The target is a bacterial MoaD and/or ThiS family protein.

Target sequence: MADTETTIRIPTQLRTLTGGQEEVKAQGATVAEIIEHLERAHPGIRARLLDDKGVRRFVNIFVGDEDIRFLDGLATPLKTGDQITIVPAIAGGA

Starting nanobody, numbered sequentially: QVQLQESGGGLVQAGGSLRLSCTASGRSFSTYDMGWFRQAPGKEREFVATVTAFGSLTDYADSVKGRFTISRDNAKNTVYLQMNSLKPEDTAVYYCAASRNFLFDDPSEVDYWGQGTQVTVSS

In silico complex, binder last:
């Protein structure tokens, strides 16, 4: 509750995990914390975003208009008004 | 070789405190949830506490809530269990555990186990 609340835009491919919602809210001071809180609220979503090495290469995560790979990665800090967008990359198959 | 190594166990009087540590080697566990389980003689291994990979969420067995605190330091590849107000029924071998499963609380979910450290609480 002391953490920043952030709006996360959910790609169509993941909306079955969010009950069809295009946007959800989660709290967290960093992208990593947001993903952990998203998983609590929407079970299964963390596995679609992360693997044992970090963010899956078929997934891009943006804070505002910047891919977190060009920021601090999962440690990227969030502030009030920030928006996260999850974008799947084109992959061969399921 | 992947290993989880516990330390900090020992003999303590009831009402006392201990801090357990578990250091991982051989690979990074930074995207693994980490936890502690315990096993008393003649009993099944039971859940104690779990913490998410990045430390933002925790869960505890009801029997230890308010007395035990799990935490982790990913820079040191280490997870901790602070055990306060210890009781004789806390006597067990304590095992560190790692899992890719979110806030795991069942031994069947564990991907890697530690060797265990004995905690003995005398009355």
């Amino acid at each position: 509750m002391a953490d920043t609340e952030t709006t996360i835009r959910i790609p169509t491919q993941l909306r079955t995990l969010t009950g069809g919602q295009e946007e959800v809210k989660a709290q967290g001071a960093t992208v990593a914390e947001i993903i952990e809180h998203l998983e609590r609220a929407h079970p299964g979503i963390r596995a679609r975003l992360l693997d044992d090495k970090g963010v899956r290469r078929f997934v891009n995560i943006f804070v505002g208009d910047e891919d977190i790979r060009f920021l601090d990665g999962l440690a990227t800090p969030l502030k009030t008004g920030d928006q996260i967008t999850i974008v799947p990359a084109i992959a061969g198959g399921a | 070789q992947v290993q989880l190594q516990e330390s900090g166990g020992g003999l303590v009087q009831a009402g006392g405190s201990l801090r357990l540590s578990c250091t991982a080697s051989g690979r990074s566990f930074s995207t693994y949830d980490m936890g502690w389980f315990r096993q008393a003689p003649g009993k099944e291994r039971e859940f104690v506490a779990t913490v998410t990979a990045f430390g933002s969420l925790t869960d505890y067995a009801d029997s230890v809530k308010g007395r035990f605190t799990i935490s982790r330091d990913n820079a040191k590849n280490t997870v901790y269990l602070q055990m306060n107000s210890l009781k004789p029924e806390d006597t067990a071998v304590y095992y560190c555990a790692a899992s890719r499963n979110f806030l795991f609380d069942d031994p069947s979910e564990v991907d890697y186990w530690g060797q265990g450290t004995q905690v003995t609480v005398s009355s």

All structures and binding effects here, however plausible, are computed rather than measured.

## Variant 1

The nanobody receives T52I, L57S and T58V. T52 hydrogen-bonds to target E36, L57 rests against target E36, H37 and R40, and T58 has no stable contact. It would seem that these mutations leave predicted affinity far below the starting design's. No reliable pose emerges. Losing a hydroxyl at 52 and bulk at 57 could both matter, but their effects cannot be separated.

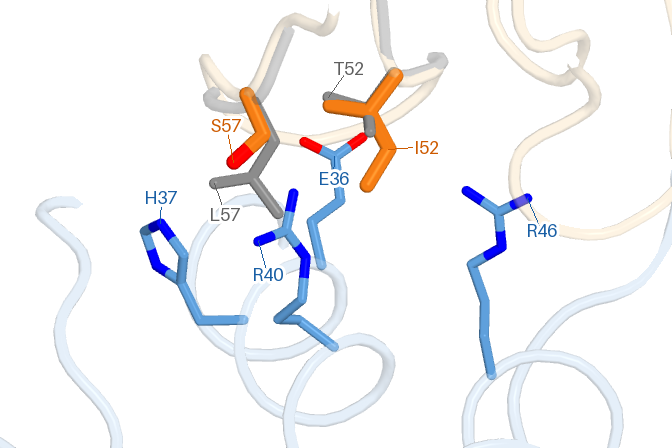
L57S and T52I, overlaid on the earlier pose near target E36, H37, R40 and R46, with old side chains gray, new ones orange and target residues blue. In every panel, a dashed line is a polar contact in that particular model; the discussion ignores those that don't recur across predictions.

## Variant 2

L57F alone replaces the leucine lying against target E36, H37 and R40. This variant is predicted to bind far more avidly than the starting design and becomes the current lead. F57 touches the same helical residues, probably covering them more fully with its flat ring. Binder S56 now also packs against E36, while binder D33 sits near that like charge.

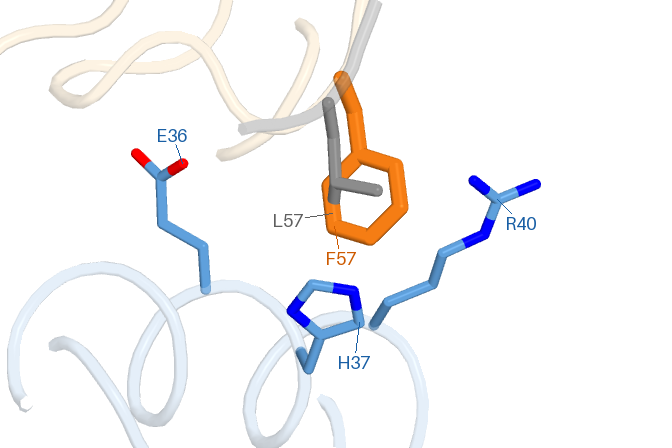
L57F beside target E36, H37 and R40.

## Variant 3

Y32L, G55Y and F57P alter a tyrosine touching target D52, a glycine grazing target E36 and the newly gained ring. Together they are a large predicted loss for binding. The complex cannot be modelled with confidence. Proline removes the ring and constrains the backbone, though either other mutation may contribute.

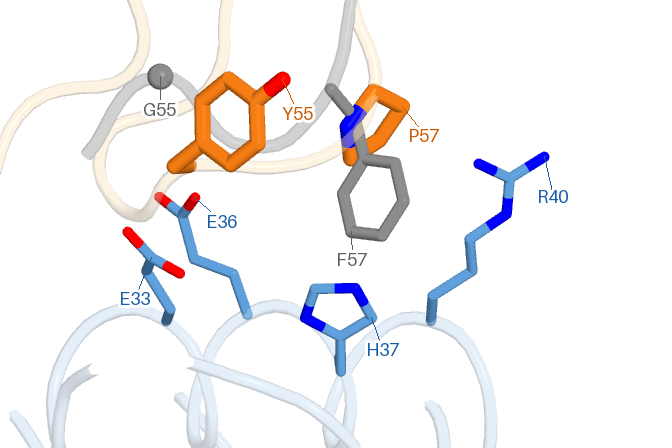
F57P and G55Y, overlaid on the earlier pose near target E33, E36, H37 and R40.

## Variant 4

Next come D33W, F54Y and S56R. Binder D33 forms a salt bridge with target R46, F54 nestles against target A32, E36, L50 and L74, and S56 hydrogen-bonds to E36. The result is a much looser predicted binder than the current lead. Its placement is uncertain, so the lost charge pair and a hydroxyl added at a largely nonpolar patch are only possible causes.

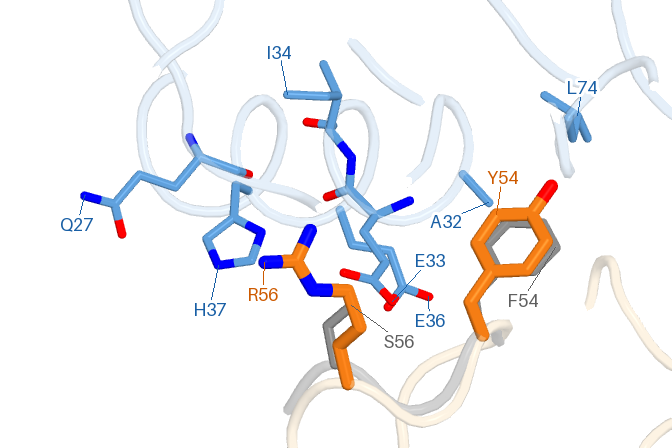
F54Y and S56R, overlaid on the earlier pose near target A32, E33, E36 and L74.

## Variant 5

A53Q lengthens a residue whose backbone hydrogen-bonds to target E36. The mutation appears to leave predicted affinity much lower. Q53 keeps that bond and adds one to target R46, and binder T31 gains packing against target D52. However, binder R27 and Y32 lose hold of D52, and T31 loses its bond to the target's D51 backbone. The new bond may come at the cost of displacing CDR1.

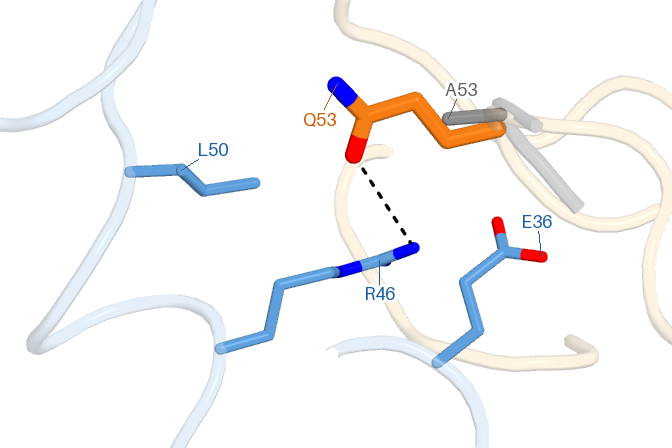
A53Q with target E36, R46 and L50.

## Variant 6

F54L, F57L and F102Y change the phenylalanines that meet the target's L50/L74 patch, its E36/H37/R40 surface and its E39/R40/R46 surface, respectively. This variant is expected to bind far less avidly than the current lead. It has no dependable pose. F57L undoes the earlier gain and probably accounts for some of the drop.

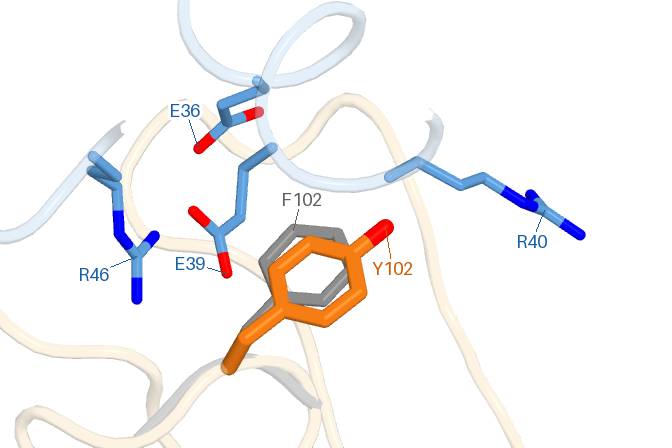
F102Y, overlaid on the earlier pose near target E36, E39, R40 and R46.

## Variant 7

Y32S, T52I and G55S replace a contact with target D52, a hydrogen bond to target E36 and a glancing touch on E36. The combination is a large computed loss for binding. No convincing complex forms in the model. Isoleucine again lacks the hydroxyl for E36, but is not tested alone.

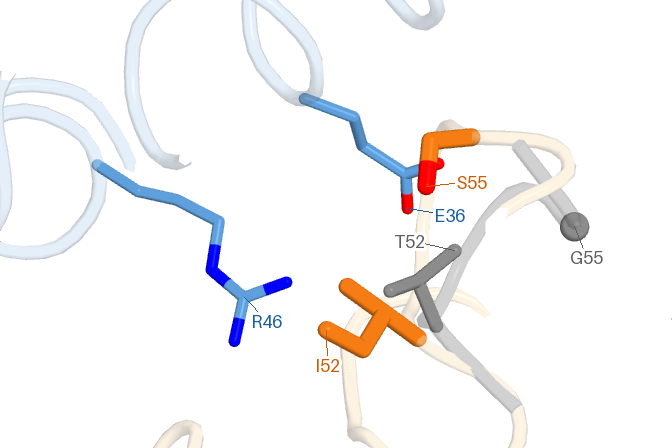
T52I and G55S, overlaid on the earlier pose near target E36 and R46.

## Variant 8

D33G, T52Q and S56D affect the binder's salt bridge to target R46 and its hydroxyls bonded to target E36. The resulting nanobody is predicted to bind much more loosely than the current lead. The pose is unresolved. Glycine cannot pair with R46, and aspartate at 56 would probably be repelled by target E33 and E36.

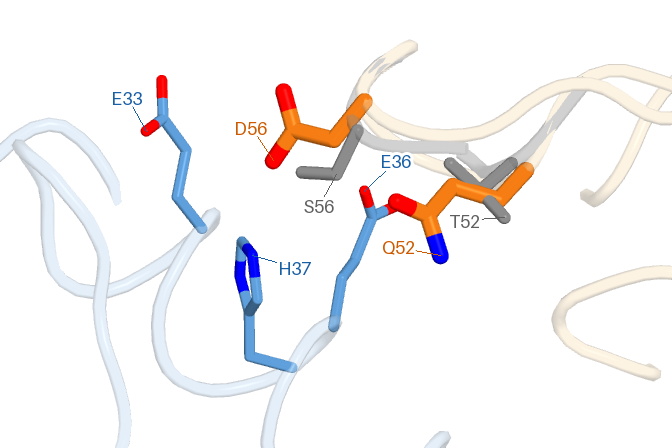
T52Q and S56D, overlaid on the earlier pose near target E33, E36 and H37.

## Variant 9

S56Y replaces a serine that bonds to target E36 through both backbone and side chain. It would seem that this leaves predicted affinity lower. Y56 packs against target A32, E33 and E36 and retains the backbone bond, but the side-chain bond disappears. Broader packing apparently cannot make up for a well-placed hydroxyl.

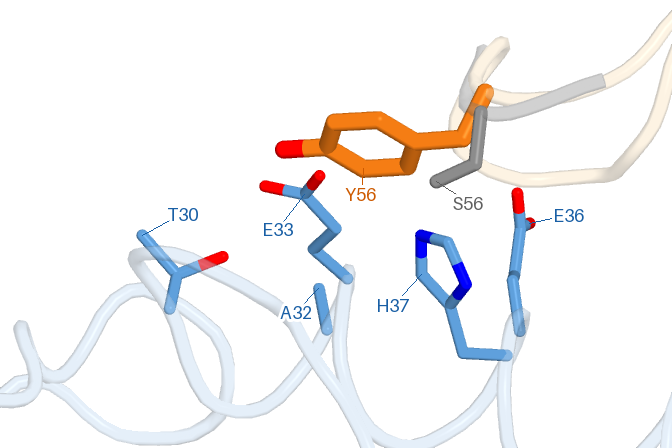
S56Y beside target A32, E33, E36 and H37.

## Variant 10

F102S removes the CDR3 ring lying against target E39, R40 and R46. The variant is predicted to bind far less avidly than the current lead. S102 reaches only E39, and binder R100 loses a hydrogen bond to the target's L50 backbone. Serine is probably too small to cover the long arginine side chains.

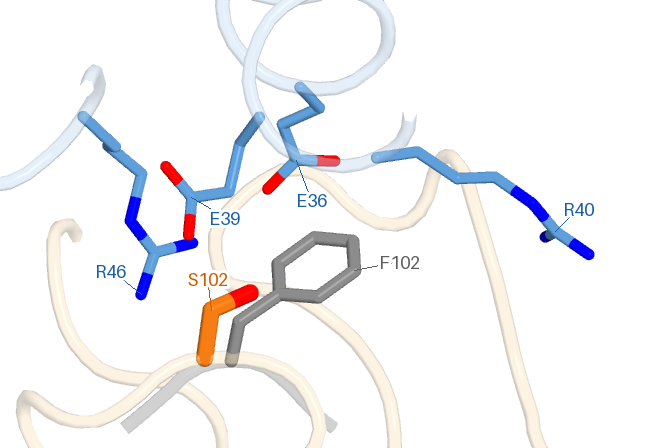
F102S with target E39, R40 and R46.

## Variant 11

F102H puts a smaller, polar ring in place of the same phenylalanine, which touches target E39, R40 and R46. This is a large predicted loss for binding. With no trustworthy pose, contacts cannot explain it, but the result suggests that aromaticity alone is insufficient here.

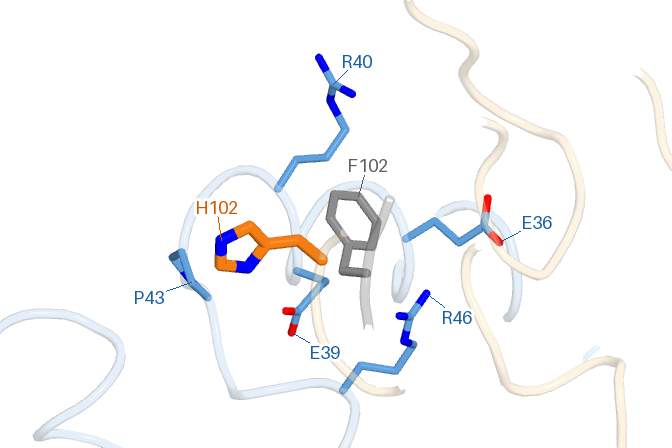
F102H near target E39, R40, P43 and R46.

## Variant 12

This variant combines T52S, A53Q and N101R. T52 and the A53 backbone hydrogen-bond to target E36, while N101 only brushes target R46. The result is a tighter predicted binder than the current lead and takes its place, carrying these mutations forward with L57F.

S52 and Q53 preserve the E36 bonds, Q53 bonds to R46, and R101 remains peripheral. CDR1 contacts shift much as with A53Q alone, but binder R27 keeps its salt bridge to target D52, and binder D33 no longer crowds E36. Since A53Q alone fared poorly, context matters. The smaller serine may help accommodate the glutamine, though neither T52S nor N101R is tested separately.

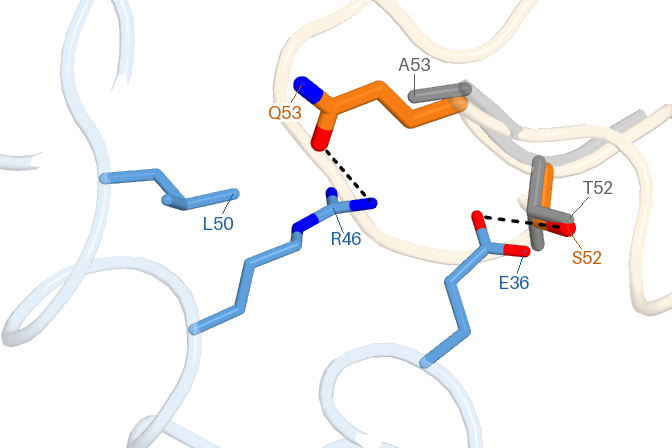
A53Q and T52S with target E36, R46 and L50.

## Variant 13

T31R, S56K and F102K place positive charges where the binder touches target D52, E36 and E39/R40, respectively. They appear to leave predicted affinity far lower. No pose is well supported. Nearby acidic residues evidently do not guarantee a benefit, perhaps because the serine hydroxyl and phenyl ring are sacrificed.

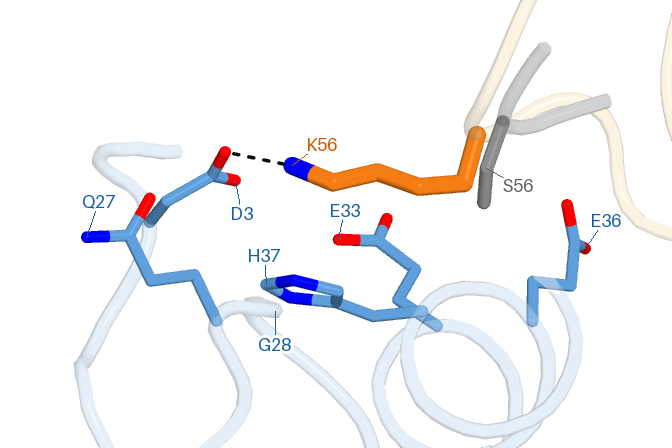
S56K near target D3, E33, E36 and H37.

## Variant 14

D33T, R101K and F102L change the salt bridge to target R46, a marginal contact with R46 and the ring against target E39 and R40. This variant is expected to bind far less avidly than the current lead. Its binding geometry is unclear. The lost charge and lost ring are likelier causes than the conservative swap at 101.

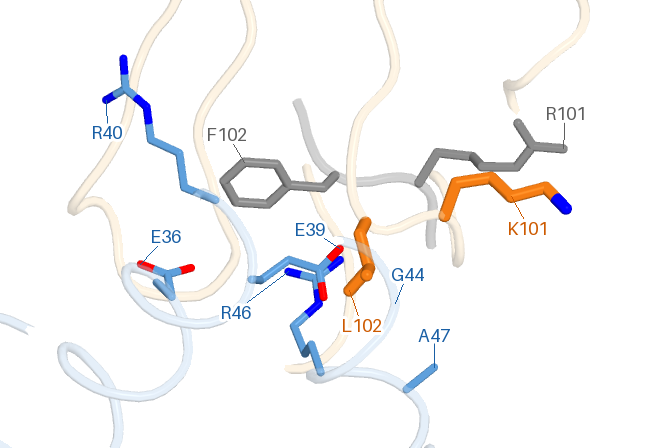
F102L and R101K, overlaid on the earlier pose near target E39, R40 and R46.

## Variant 15

R27K, S56H and F102Y alter the binder's salt bridge to target D52, its hydroxyl bond to target E36 and its packing against target E39 and R40. Together they are a large predicted loss for binding. K27 has no lasting contact, H56 packs against target E33 and E36 with only the backbone bond left, and Y102 preserves the ring's contacts. The missing polar interactions are the more visible explanation.

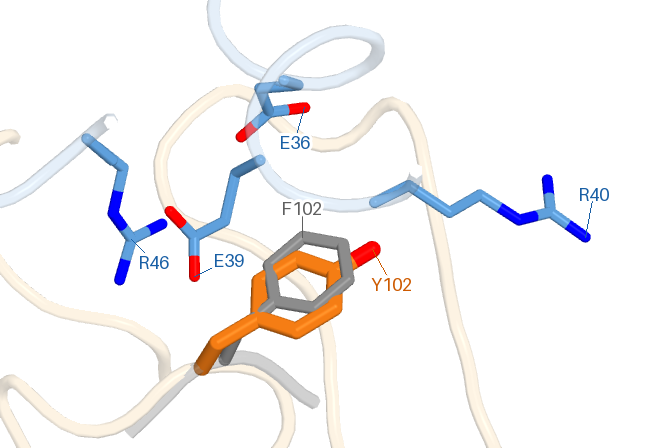
F102Y with target E36, E39, R40 and R46.

## Variant 16

D105R reverses the charge of a CDR3 residue with no stable target contact. The resulting nanobody is predicted to bind about as tightly as the current lead, which is retained. R105 also stays clear of the target, which probably explains the indifference.

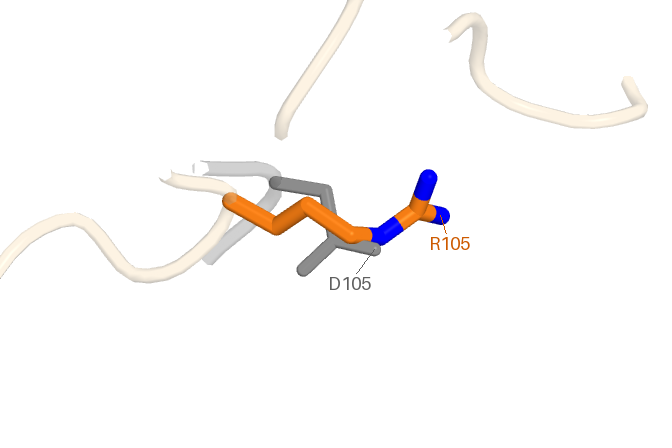
D105R, with no target residue close enough to be drawn.

## Variant 17

S56R, now alone, replaces the serine hydrogen-bonded to target E36. It would seem to leave predicted affinity much lower. R56 forms salt bridges with target D3 and E33, bonds to the target's Q27 backbone and keeps its own backbone bond to E36. Like tyrosine and histidine, however, it loses the side-chain bond to E36. The new contacts, made by a flexible side chain, apparently do not compensate.

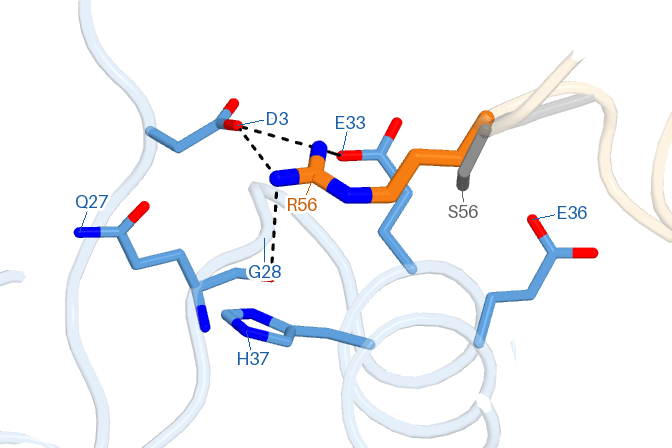
S56R with target D3, Q27, E33 and E36.

## Variant 18

D33N neutralizes the binder aspartate paired with target R46 while keeping nearly the same shape. The variant is predicted to bind far less avidly than the current lead. No credible pose is found, but so small a substitution suggests that the negative charge itself matters.

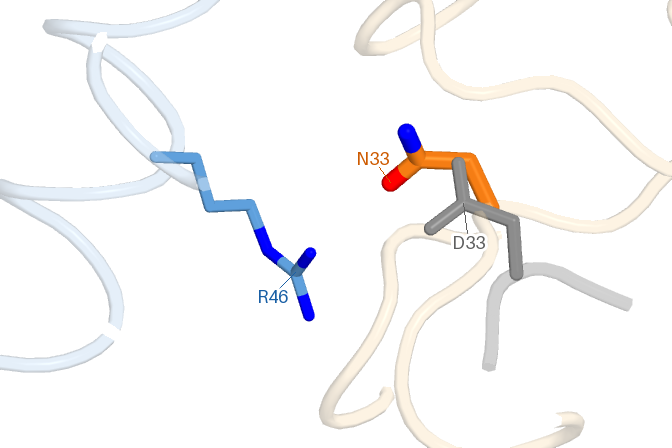
D33N near target R46.

## The final design and the target's preferences

The best design is variant 12, which carries T52S, A53Q, L57F and N101R. Its interface is modelled with confidence, and it is predicted to bind far better than the starting nanobody.

Final sequence: QVQLQESGGGLVQAGGSLRLSCTASGRSFSTYDMGWFRQAPGKEREFVATVSQFGSFTDYADSVKGRFTISRDNAKNTVYLQMNSLKPEDTAVYYCAASRRFLFDDPSEVDYWGQGTQVTVSS

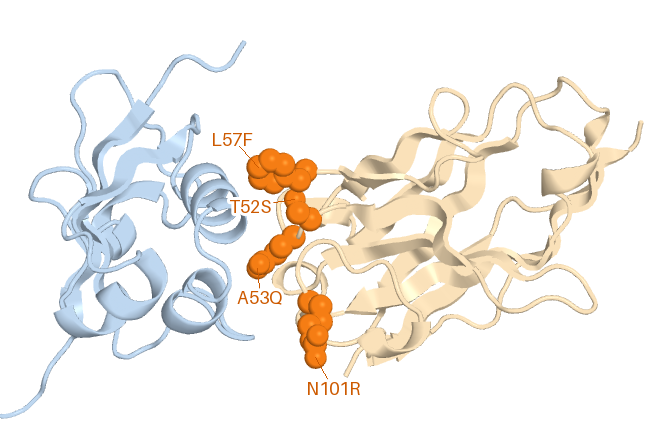
The final complex, with the target pale blue, the binder pale orange and side chains that differ from the start shown as orange spheres.

The predictions favor small hydroxyl side chains at binder positions 52 and 56, which join the backbones of 53, 54 and 56 in hydrogen-bonding to target E36. Around this center they favor phenylalanine at 57, against target H37 and R40, and at 102, against E39 and R40. F54 covers the target's L50/L74 patch, though it is never changed alone.

The favored charge pairs are binder D33 with target R46 and, on weaker evidence, binder R27 with target D52. Glutamine at 53 also reaches R46, but is favored only alongside T52S and N101R. Position 105 tolerates charge reversal.

The predictions argue against enlarging S56, even to gain salt bridges, against a small or polar replacement for F102, and against neutralizing binder D33.